# Editing an antibody against a Chromadorea EF-hand protein

The target is an EF-hand domain-containing protein from Chromadorea, a class of nematodes, and may be one domain of a larger chain.

Target sequence: MSHFTEADLKKIYDANDVDGNGLFDLAETKKAYAQLGAHAKHIDNFEAEFNKRAKDGHISFDDFKHFAVLQ

Starting antibody Fv: VH: QVQLQQSGAELAKPGASVNLSCKASGYTFTTTAMHWVKQRPGQGLEWIGYIVPKTGSASYNQQFKDKATLTADKSSSTAYMQLSRLTYEDSSVYYCARRNYDRSIKTFLFDVWGTGTTVTVSS VL: DVLMTQIPLSLPVSLGDQASISCRSSQNLVDIDGNIKLEWYLQKPGQSPKLLIYKASNRASGVPDRFSGSGSGTDFTLKISRVEAEDLGVYYCFQDLQDPRTFGSGTKLEIK

The two are predicted to dock like this:
């Protein structure tokens, strides 16, 4: 598997940040997570993991790092 | 300029309900949560909860769960709070406040507050 | 719930004095990323609250450098090096670590 960096993750995050505000709701997080492919971290309960980090129903890029396997 | 314009003063009797509004302008209403805060005369601030305008999802301080109902209308960029079964303890100023994420400092802030709506519950 | 205790409740000062306000939380306010989820707000008479300090020690944009915040864990301090008339009002600490979000009881800064 190729090296997958924080910069690679940021590109996926920014491509899905349509409003440019740096925040994802649950649906946007799921959409971006699906684009990670083999780099997606295994998560038993996606909504629980999202809610653990979310503030007011939203996560940031720093929160999104926890959804990916970075090299 | 980002502004939160709150509705005018309310005078109500015990047992009634009132609806408070908070109209947002100068930003995209659906990008942030709108919070509500209570302040009794001469007293401190109490957090009520928030509404997420994009999804309509609301979250409440348990103390206000049976008192306040939060909604939002995306088409008018307006957040609403209904207060039900009013008592004298509900006489307060109620603020809406935007909980905005500042990307440059990577944090959420109450960066803009409404001017407040005074609710007076009187027989 | 996170209890936020402010001391003193009232702080009479003369203009030009240093002022110090304490806020204690019932729980550590550091999140999983190491950020301190403590903020300070000033409510001047007849006005809405206004942000002064975020993450315990960082001044918000436009806040004079006579304001400084410090502390970690559960003990936090707001200092004003030389009180000016525009600084009078009620100061609130606020925790954003967990719901329900909670404010301190307030410290009224007033002229003696």
């Amino acid at each position: 598997m190729s090296h997958f960096t924080e910069a690679d993750l940021k590109k996926i995050y920014d491509a899905n940040d349509v409003d440019g505000n740096g925040l994802f709701d649950l649906a946007e997080t799921k959409k971006a997570y699906a684009q990670l492919g083999a780099h997606a971290k295994h998560i038993d309960n996606f909504e629980a993991e999202f809610n653990k980090r979310a503030k007011d129903g939203h996560i940031s890029f720093d929160d999104f790092k926890h959804f990916a396997v970075l090299q | 300029q980002v502004q939160l314009q709150q509705s005018g003063a309310e005078l109500a009797k015990p047992g009634a309900s009132v609806n408070l509004s908070c109209k947002a302008s100068g930003y995209t209403f659906t990008t942030t949560a709108m919070h509500w805060v209570k302040q009794r005369p001469g007293q401190g601030l109490e957090w009520i909860g928030y509404i997420v305008p994009k999804t309509g999802s609301a979250s409440y301080n348990q103390q206000f769960k049976d008192k306040a109902t939060l909604t939002a209308d995306k088409s008018s960029s307006t957040a609403y709070m209904q207060l039900s079964r009013l008592t004298y303890e509900d006489s307060s100023v109620y603020y809406c406040a935007r909980r905005n994420y500042d990307r440059s400092i990577k944090t959420f802030l109450f960066d803009v507050w409404g001017t407040g709506t005074t609710v007076t519950v009187s027989s | 719930d996170v209890l936020m205790t402010q001391i003193p409740l009232s702080l009479p000062v003369s203009l030009g004095d240093q002022a110090s306000i304490s806020c204690r939380s019932s729980q550590n306010l550091v999140d999983i990323d190491g950020n301190i989820k403590l903020e300070w707000y000033l409510q001047k008479p007849g006005q809405s609250p206004k942000l002064l300090i975020y993450k315990a020690s960082n001044r918000a944009s436009g806040v004079p450098d006579r304001f400084s915040g410090s502390g970690s864990g559960t003990d936090f301090t707001l200092k004003i090096s030389r009180v000016e008339a525009e600084d009078l009002g009620v100061y609130y600490c606020f925790q954003d670590l967990q719901d329900p979000r909670t404010f301190g009881s307030g410290t009224k800064l007033e002229i003696k």

The site spans two loop stretches, D19 to D25 and K55 to S60, and helix residues including E28, K52, R53, D62 and H66. The prefixes H: and L: mark the antibody's heavy and light chains, each numbered sequentially, and unprefixed residues belong to the target. All structures and binding outcomes here are computed, not measured. Each trial edits the parent sequence, the best design so far, and is compared with it.

## Trial 1

H:F108V shrinks a CDR-H3 ring lying against L23 and K55, L:Q98H changes a residue grazing K55, and L:R101F replaces a CDR-L3 arginine paired with D56. Going by predicted binding, would I regret ordering this?

Probably: it is far worse, with no reliable binding pose. Losing either the ring or the salt bridge could be responsible.

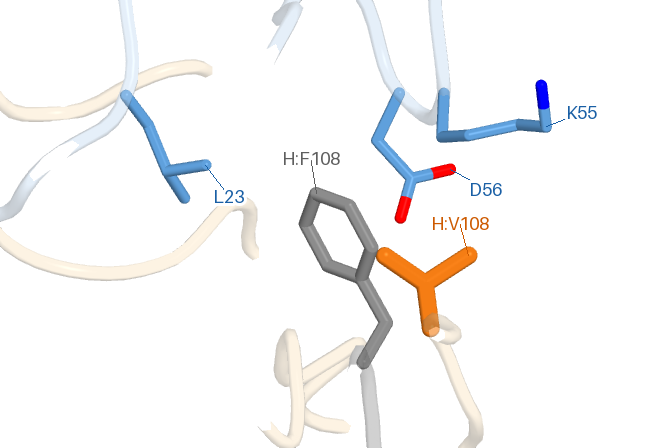
H:F108V near L23, K55 and D56, with the old side chain gray, the new one orange and target residues blue. The close-ups each come from a single predicted structure, whose polar contacts are dashed; the text follows the consensus of the predictions, so the two can differ.

## Trial 2

L:L97G changes a residue whose backbone hydrogen-bonds to K55, and L:R101L replaces the partner of D56. Do they affect predicted binding?

They seem to: it weakens greatly, and the complex cannot be modelled with confidence. Leucine cannot balance the charge of D56, and glycine may loosen the loop.

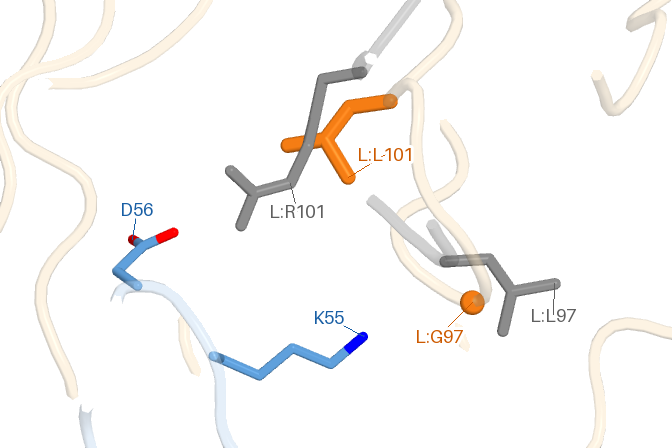
L:R101L and L:L97G near K55 and D56.

## Trial 3

H:Y101M replaces a CDR-H3 ring resting on L23 and S60, while L:R101I changes the arginine at D56. Should we expect improvement?

No, expect a steep decline, with no dependable pose. The arginine is the common suspect so far, though it has not been changed alone.

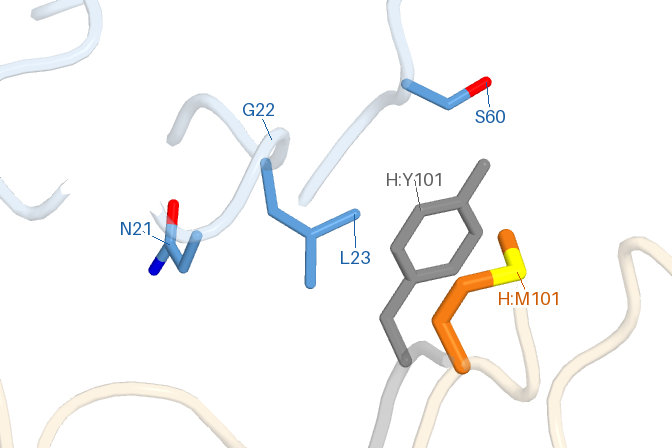
H:Y101M near N21, G22, L23 and S60.

## Trial 4

H:T32F enlarges a CDR-H1 residue with no steady contact. H:R103M replaces an arginine that pairs with D17, hydrogen-bonds to the G20 backbone, and lies against N21 and G22, close to K10. Is predicted binding preserved, improved or reduced?

Improved, and both edits carry forward. H:F32 settles onto N21 and L23, while H:M103 retains only the packing on N21 and G22. Added nonpolar contact and relief from repulsion by K10 may together outweigh the lost polar bonds.

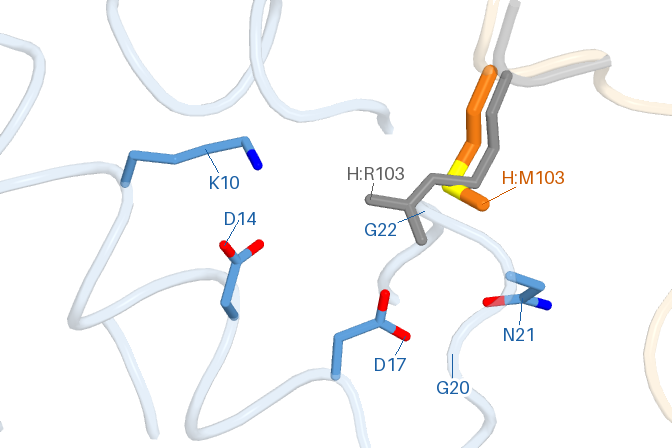
H:R103M near K10, D17, G20, N21 and G22.

## Trial 5

H:V52S changes a CDR-H2 residue brushing D56 and H58, and H:F108L replaces the ring on L23 and K55. Keep, cut or indifferent?

Cut, as predicted binding worsens. H:S52 only skims H58, and H:L108 holds K55 but misses L23. Thinner packing may be the cost, though neither edit can be blamed individually.

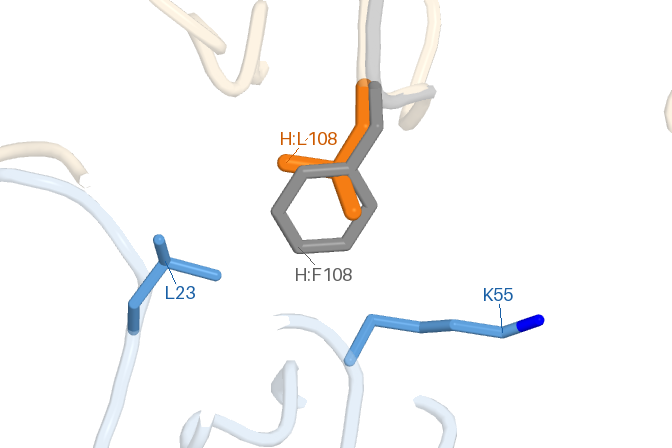
H:F108L near L23 and K55.

## Trial 6

L:R101N alone replaces the arginine that bridges to D56 and sits near the positive K55. Would the predictions make me regret ordering it?

Probably: modelled binding is far worse, and no convincing pose emerges. Even a polar replacement fails, suggesting that D56 needs the arginine's charge and reach. This loss could by itself explain the first three trials.

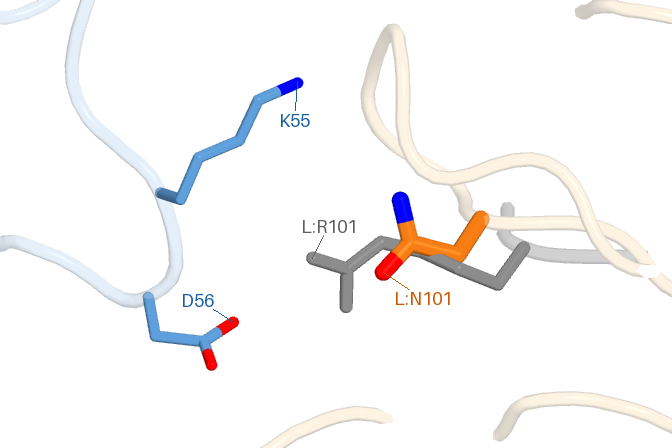
L:R101N near K55 and D56.

## Trial 7

H:K54H replaces a CDR-H2 lysine paired with D19, D25 and E28. H:Y101W enlarges the ring on G22, L23 and S60. Does modelled binding change?

It seems to weaken. H:W101 keeps the same partners, while H:H54 touches D25 and E28 and hydrogen-bonds to D25 without any salt bridge. Contacts shift elsewhere too, but a mostly neutral histidine probably suits this acidic cluster poorly.

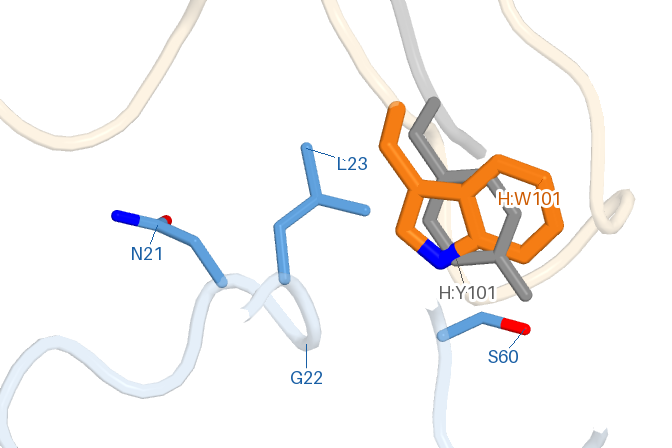
H:Y101W near N21, G22, L23 and S60.

## Trial 8

L:K37L replaces a CDR-L1 lysine that has no steady target contact. Should we expect a better binder?

Yes, improvement is expected, and the edit joins the parent sequence. L:L37 only grazes K55, and the backbone hydrogen bond from L:L97 to K55 is lost. The benefit may come from having less positive charge around K55, which also no longer lies close to L:R101.

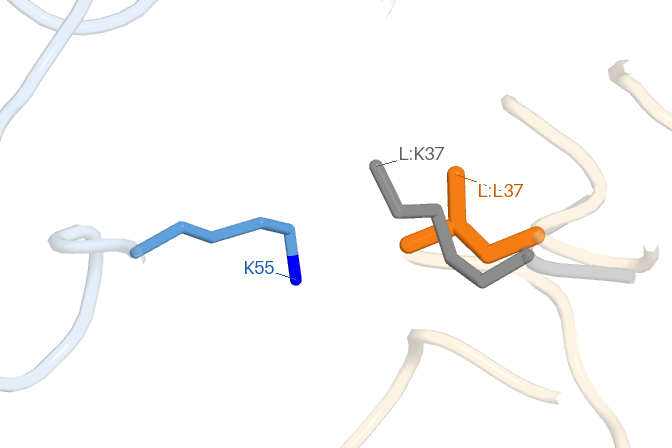
L:K37L near K55.

## Trial 9

H:V52N and L:I32S change residues in light contact with D56 and H58, and with R53, respectively. H:K106G removes a CDR-H3 lysine paired with D62. Is predicted binding preserved, improved or reduced?

Greatly reduced. H:N52 just reaches H58, L:S32 just reaches H66, and H:G106 has no steady contact. H:K54 also releases D25, so lost charge pairing is a plausible cause, despite some new contacts elsewhere.

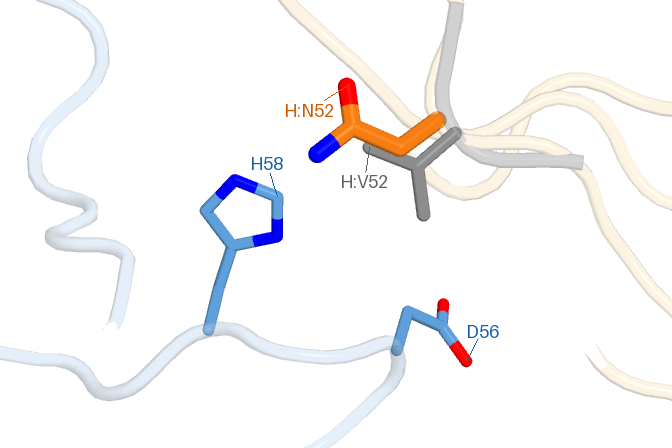
H:V52N near D56 and H58.

## Trial 10

H:K54F replaces the lysine at the acidic cluster, H:M103E the methionine on N21 and G22, and H:F108Y the ring on L23 and K55. What is the call: keep, cut or indifferent?

Cut: predicted binding falls sharply, leaving no trustworthy pose. Removing a positive charge and adding a negative one probably both clash with this acidic region. The tyrosine's effect cannot be separated out.

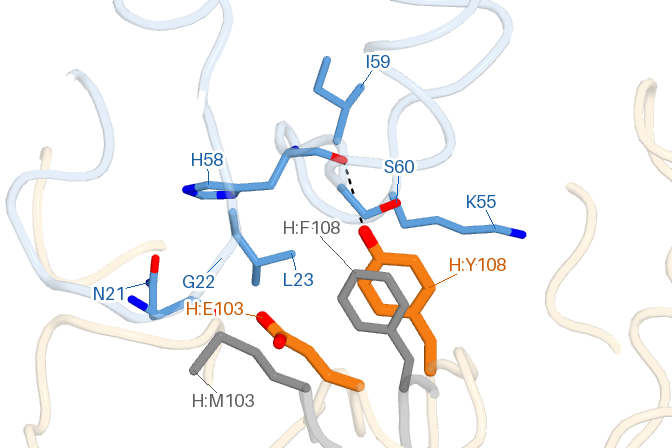
H:F108Y and H:M103E near N21, G22, L23, K55, H58 and S60.

## Trial 11

H:Y50K replaces a CDR-H2 ring lying on D56, and L:D96W changes a residue whose backbone hydrogen-bonds to K55. Would I regret this order on predicted binding?

Probably, since it is far worse. H:K50 forms a salt bridge with D56 and L:W96 leans on K55, but the link from H:T31 to N21 and that from H:K54 to D19 disappear. An attractive new charge pair may not repay a disturbed fit.

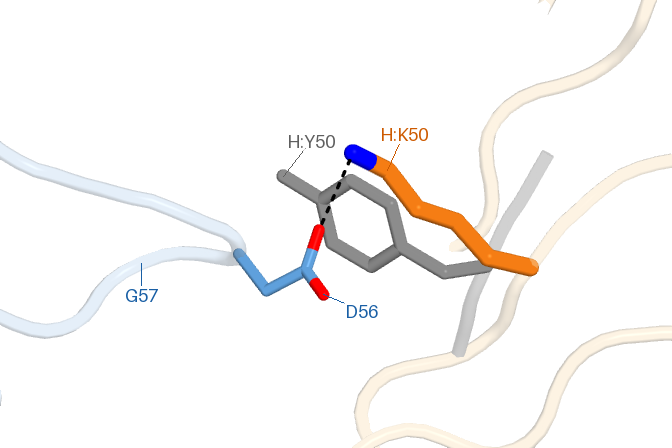
H:Y50K near D56 and G57.

## Trial 12

H:Y50G removes the ring on D56, H:K54I replaces the lysine at the acidic cluster, and L:L97V shortens a residue brushing K55. Is computed binding affected?

It seems so: it weakens severely, and the pose is uncertain. Glycine likely leaves a gap beside D56, while isoleucine offers the acids no counter-charge.

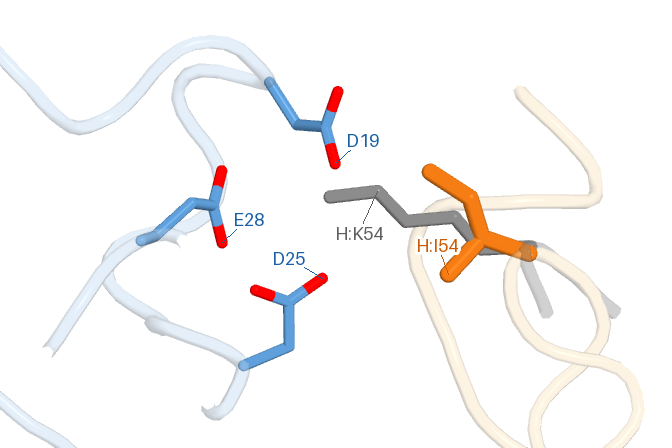
H:K54I laid onto the parent sequence's pose, near D19, D25 and E28.

## Trial 13

H:T31S trims a CDR-H1 residue whose backbone hydrogen-bonds to N21, and L:I32L reshapes a CDR-L1 residue skimming R53. Should we expect these to help?

Yes, the prediction improves, and both are kept. H:S31 retains the hydrogen bond and also nestles against N21, while L:L32 lies along K52 and R53. Moving the branch point outward may let leucine meet the nonpolar stems of those side chains, though the two edits' contributions are unresolved.

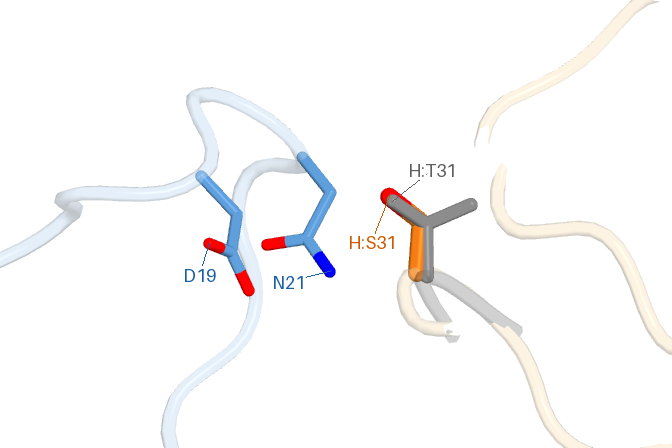
H:T31S near D19 and N21.

## Trial 14

H:Y101W enlarges the ring on L23 and S60, and L:L37Q makes a residue grazing K55 polar. Is predicted binding preserved, improved or reduced?

Preserved, so the parent sequence stays. H:W101 adds G22, L:Q37 hydrogen-bonds to K55, and L:D96 gains a salt bridge there. Such bonds may merely replace bonds to water. The apparent tolerance of tryptophan points toward H:K54H as the trouble in trial 7.

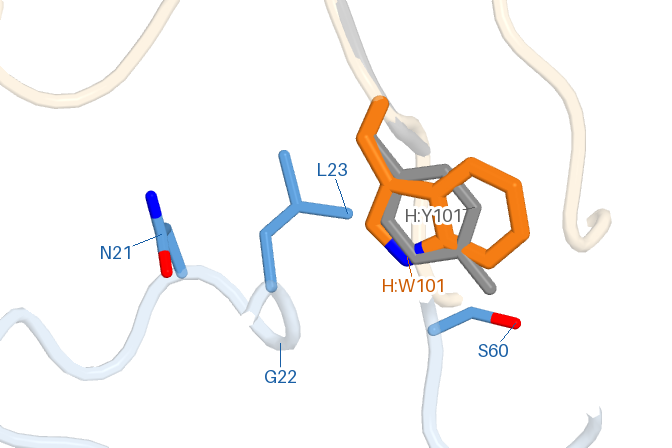
H:Y101W near N21, G22, L23 and S60.

## Trial 15

H:Y50N replaces the ring on D56, H:K54H the lysine paired with D25 and E28, and H:K106N the lysine paired with D62. Keep, cut or indifferent?

Cut, because modelled binding is much worse. H:N50 hydrogen-bonds to D56, H:H54 hydrogen-bonds to D25 and touches H58, and H:N106 hardly reaches D62. Neutral hydrogen bonds seem a poor exchange for the ring and the salt bridges.

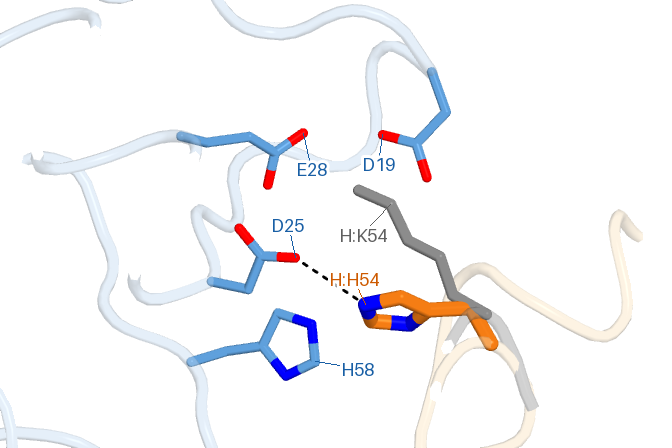
H:K54H near D19, D25, E28 and H58.

## Trial 16

H:S31T restores threonine against N21, H:V52I enlarges the residue brushing D56 and H58, and L:L37E puts an acid at the edge of K55. Would I regret ordering them, as far as predictions go?

Not really: predicted binding is about the same, and the parent sequence stands. H:T31 keeps its backbone bond but loses packing, H:I52 rests on H58, and both L:E37 and L:D96 pair with K55. Gains and losses may cancel.

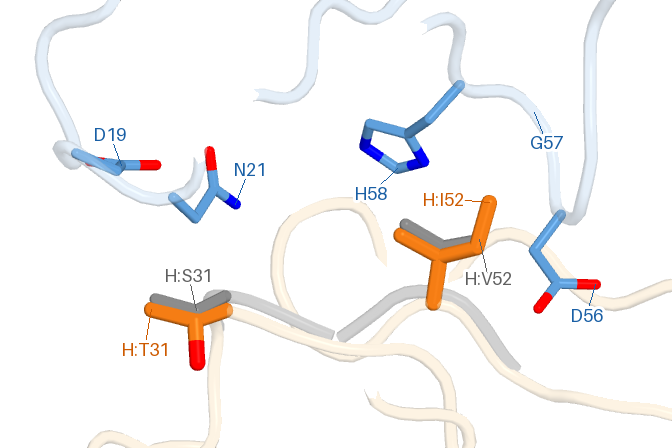
H:S31T and H:V52I near D19, N21, D56, G57 and H58.

## Trial 17

L:L37Y puts a ring in place of the leucine that lightly touches K55. Does it affect predicted binding?

It seems to: binding weakens in the model. L:Y37 presses on K55, but L:L32 loses its hold on K52 and R53. The bulky ring may push CDR-L1 away from that helix.

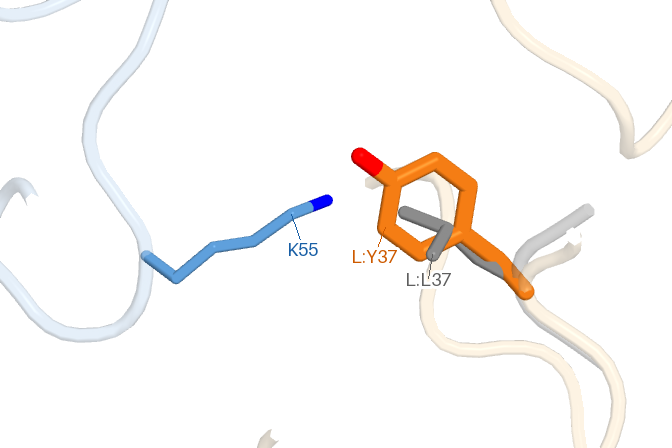
L:L37Y near K55.

## Trial 18

H:N100F and H:T107A change CDR-H3 residues with no steady target contact, and H:F108L replaces the ring on L23 and K55. Should we expect improvement?

Yes, improvement is expected, and all three carry forward. H:F100 and H:A107 still have no steady contact, and H:L108 touches only K55. Elsewhere, H:V52 now packs against H58 and H:Y101 against G22. The edited residues' contacts do not explain the gain, though the loop may have resettled. H:F108L also appeared in the weaker trial 5, so its companions seem to matter.

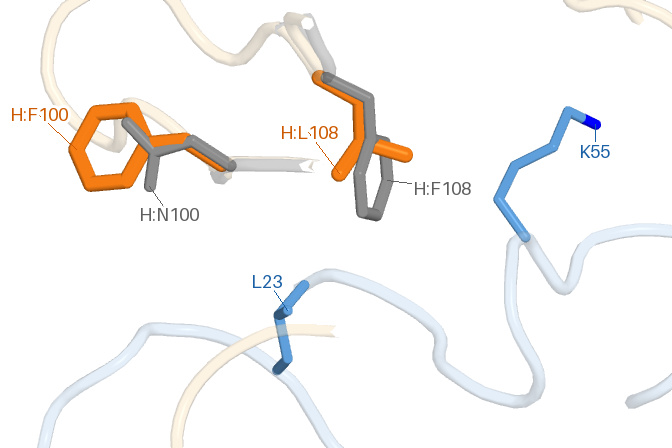
H:F108L and H:N100F near L23 and K55.

## The resulting design

Trial 18 gives the best design overall, with a confidently modelled interface and predicted binding far better than at the start. It carries H:T31S, H:T32F, H:N100F, H:R103M, H:T107A, H:F108L, L:I32L and L:K37L.

Final sequence: VH: QVQLQQSGAELAKPGASVNLSCKASGYTFTSFAMHWVKQRPGQGLEWIGYIVPKTGSASYNQQFKDKATLTADKSSSTAYMQLSRLTYEDSSVYYCARRFYDMSIKALLFDVWGTGTTVTVSS VL: DVLMTQIPLSLPVSLGDQASISCRSSQNLVDLDGNILLEWYLQKPGQSPKLLIYKASNRASGVPDRFSGSGSGTDFTLKISRVEAEDLGVYYCFQDLQDPRTFGSGTKLEIK

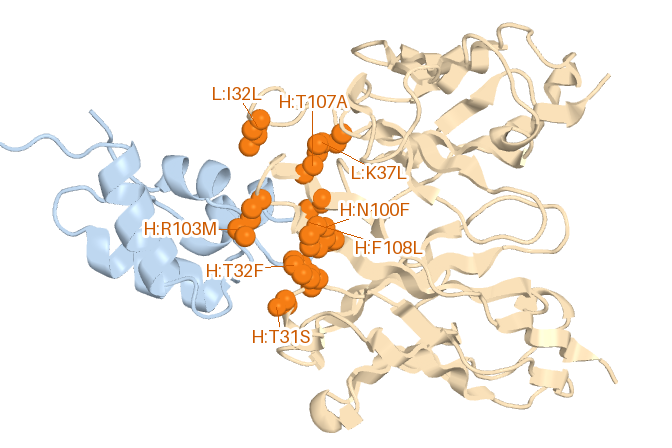
The whole final complex, with the target pale blue, the binder pale orange and side chains that differ from the start as orange spheres.

## What does this target want from a binder?

The predictions favor positive side chains facing the target's acids: L:R101 at D56, H:K54 at the D19, D25 and E28 cluster, and H:K106 at D62. The evidence is firmest for the arginine, the only one changed alone. D56 is further enclosed by H:A33, H:Y50 and a hydrogen bond from H:H35.

Across N21 to L23, the predictions favor close, uncharged packing from H:S31, H:F32, H:M103 and an aromatic ring at H:101. Leucines suit H:108 against K55 and L:32 against K52 and R53, although both arrived with other edits. At L:37, leucine does best among single edits, while glutamine and glutamate appear tolerated in combinations.

The models argue against removing the charged anchors, replacing H:Y50 with a nonaromatic residue, or placing lysine or a bulky tyrosine at L:37. Extra polar bonds to K55 bring no evident gain, so they are not worth pursuing at the expense of the existing fit.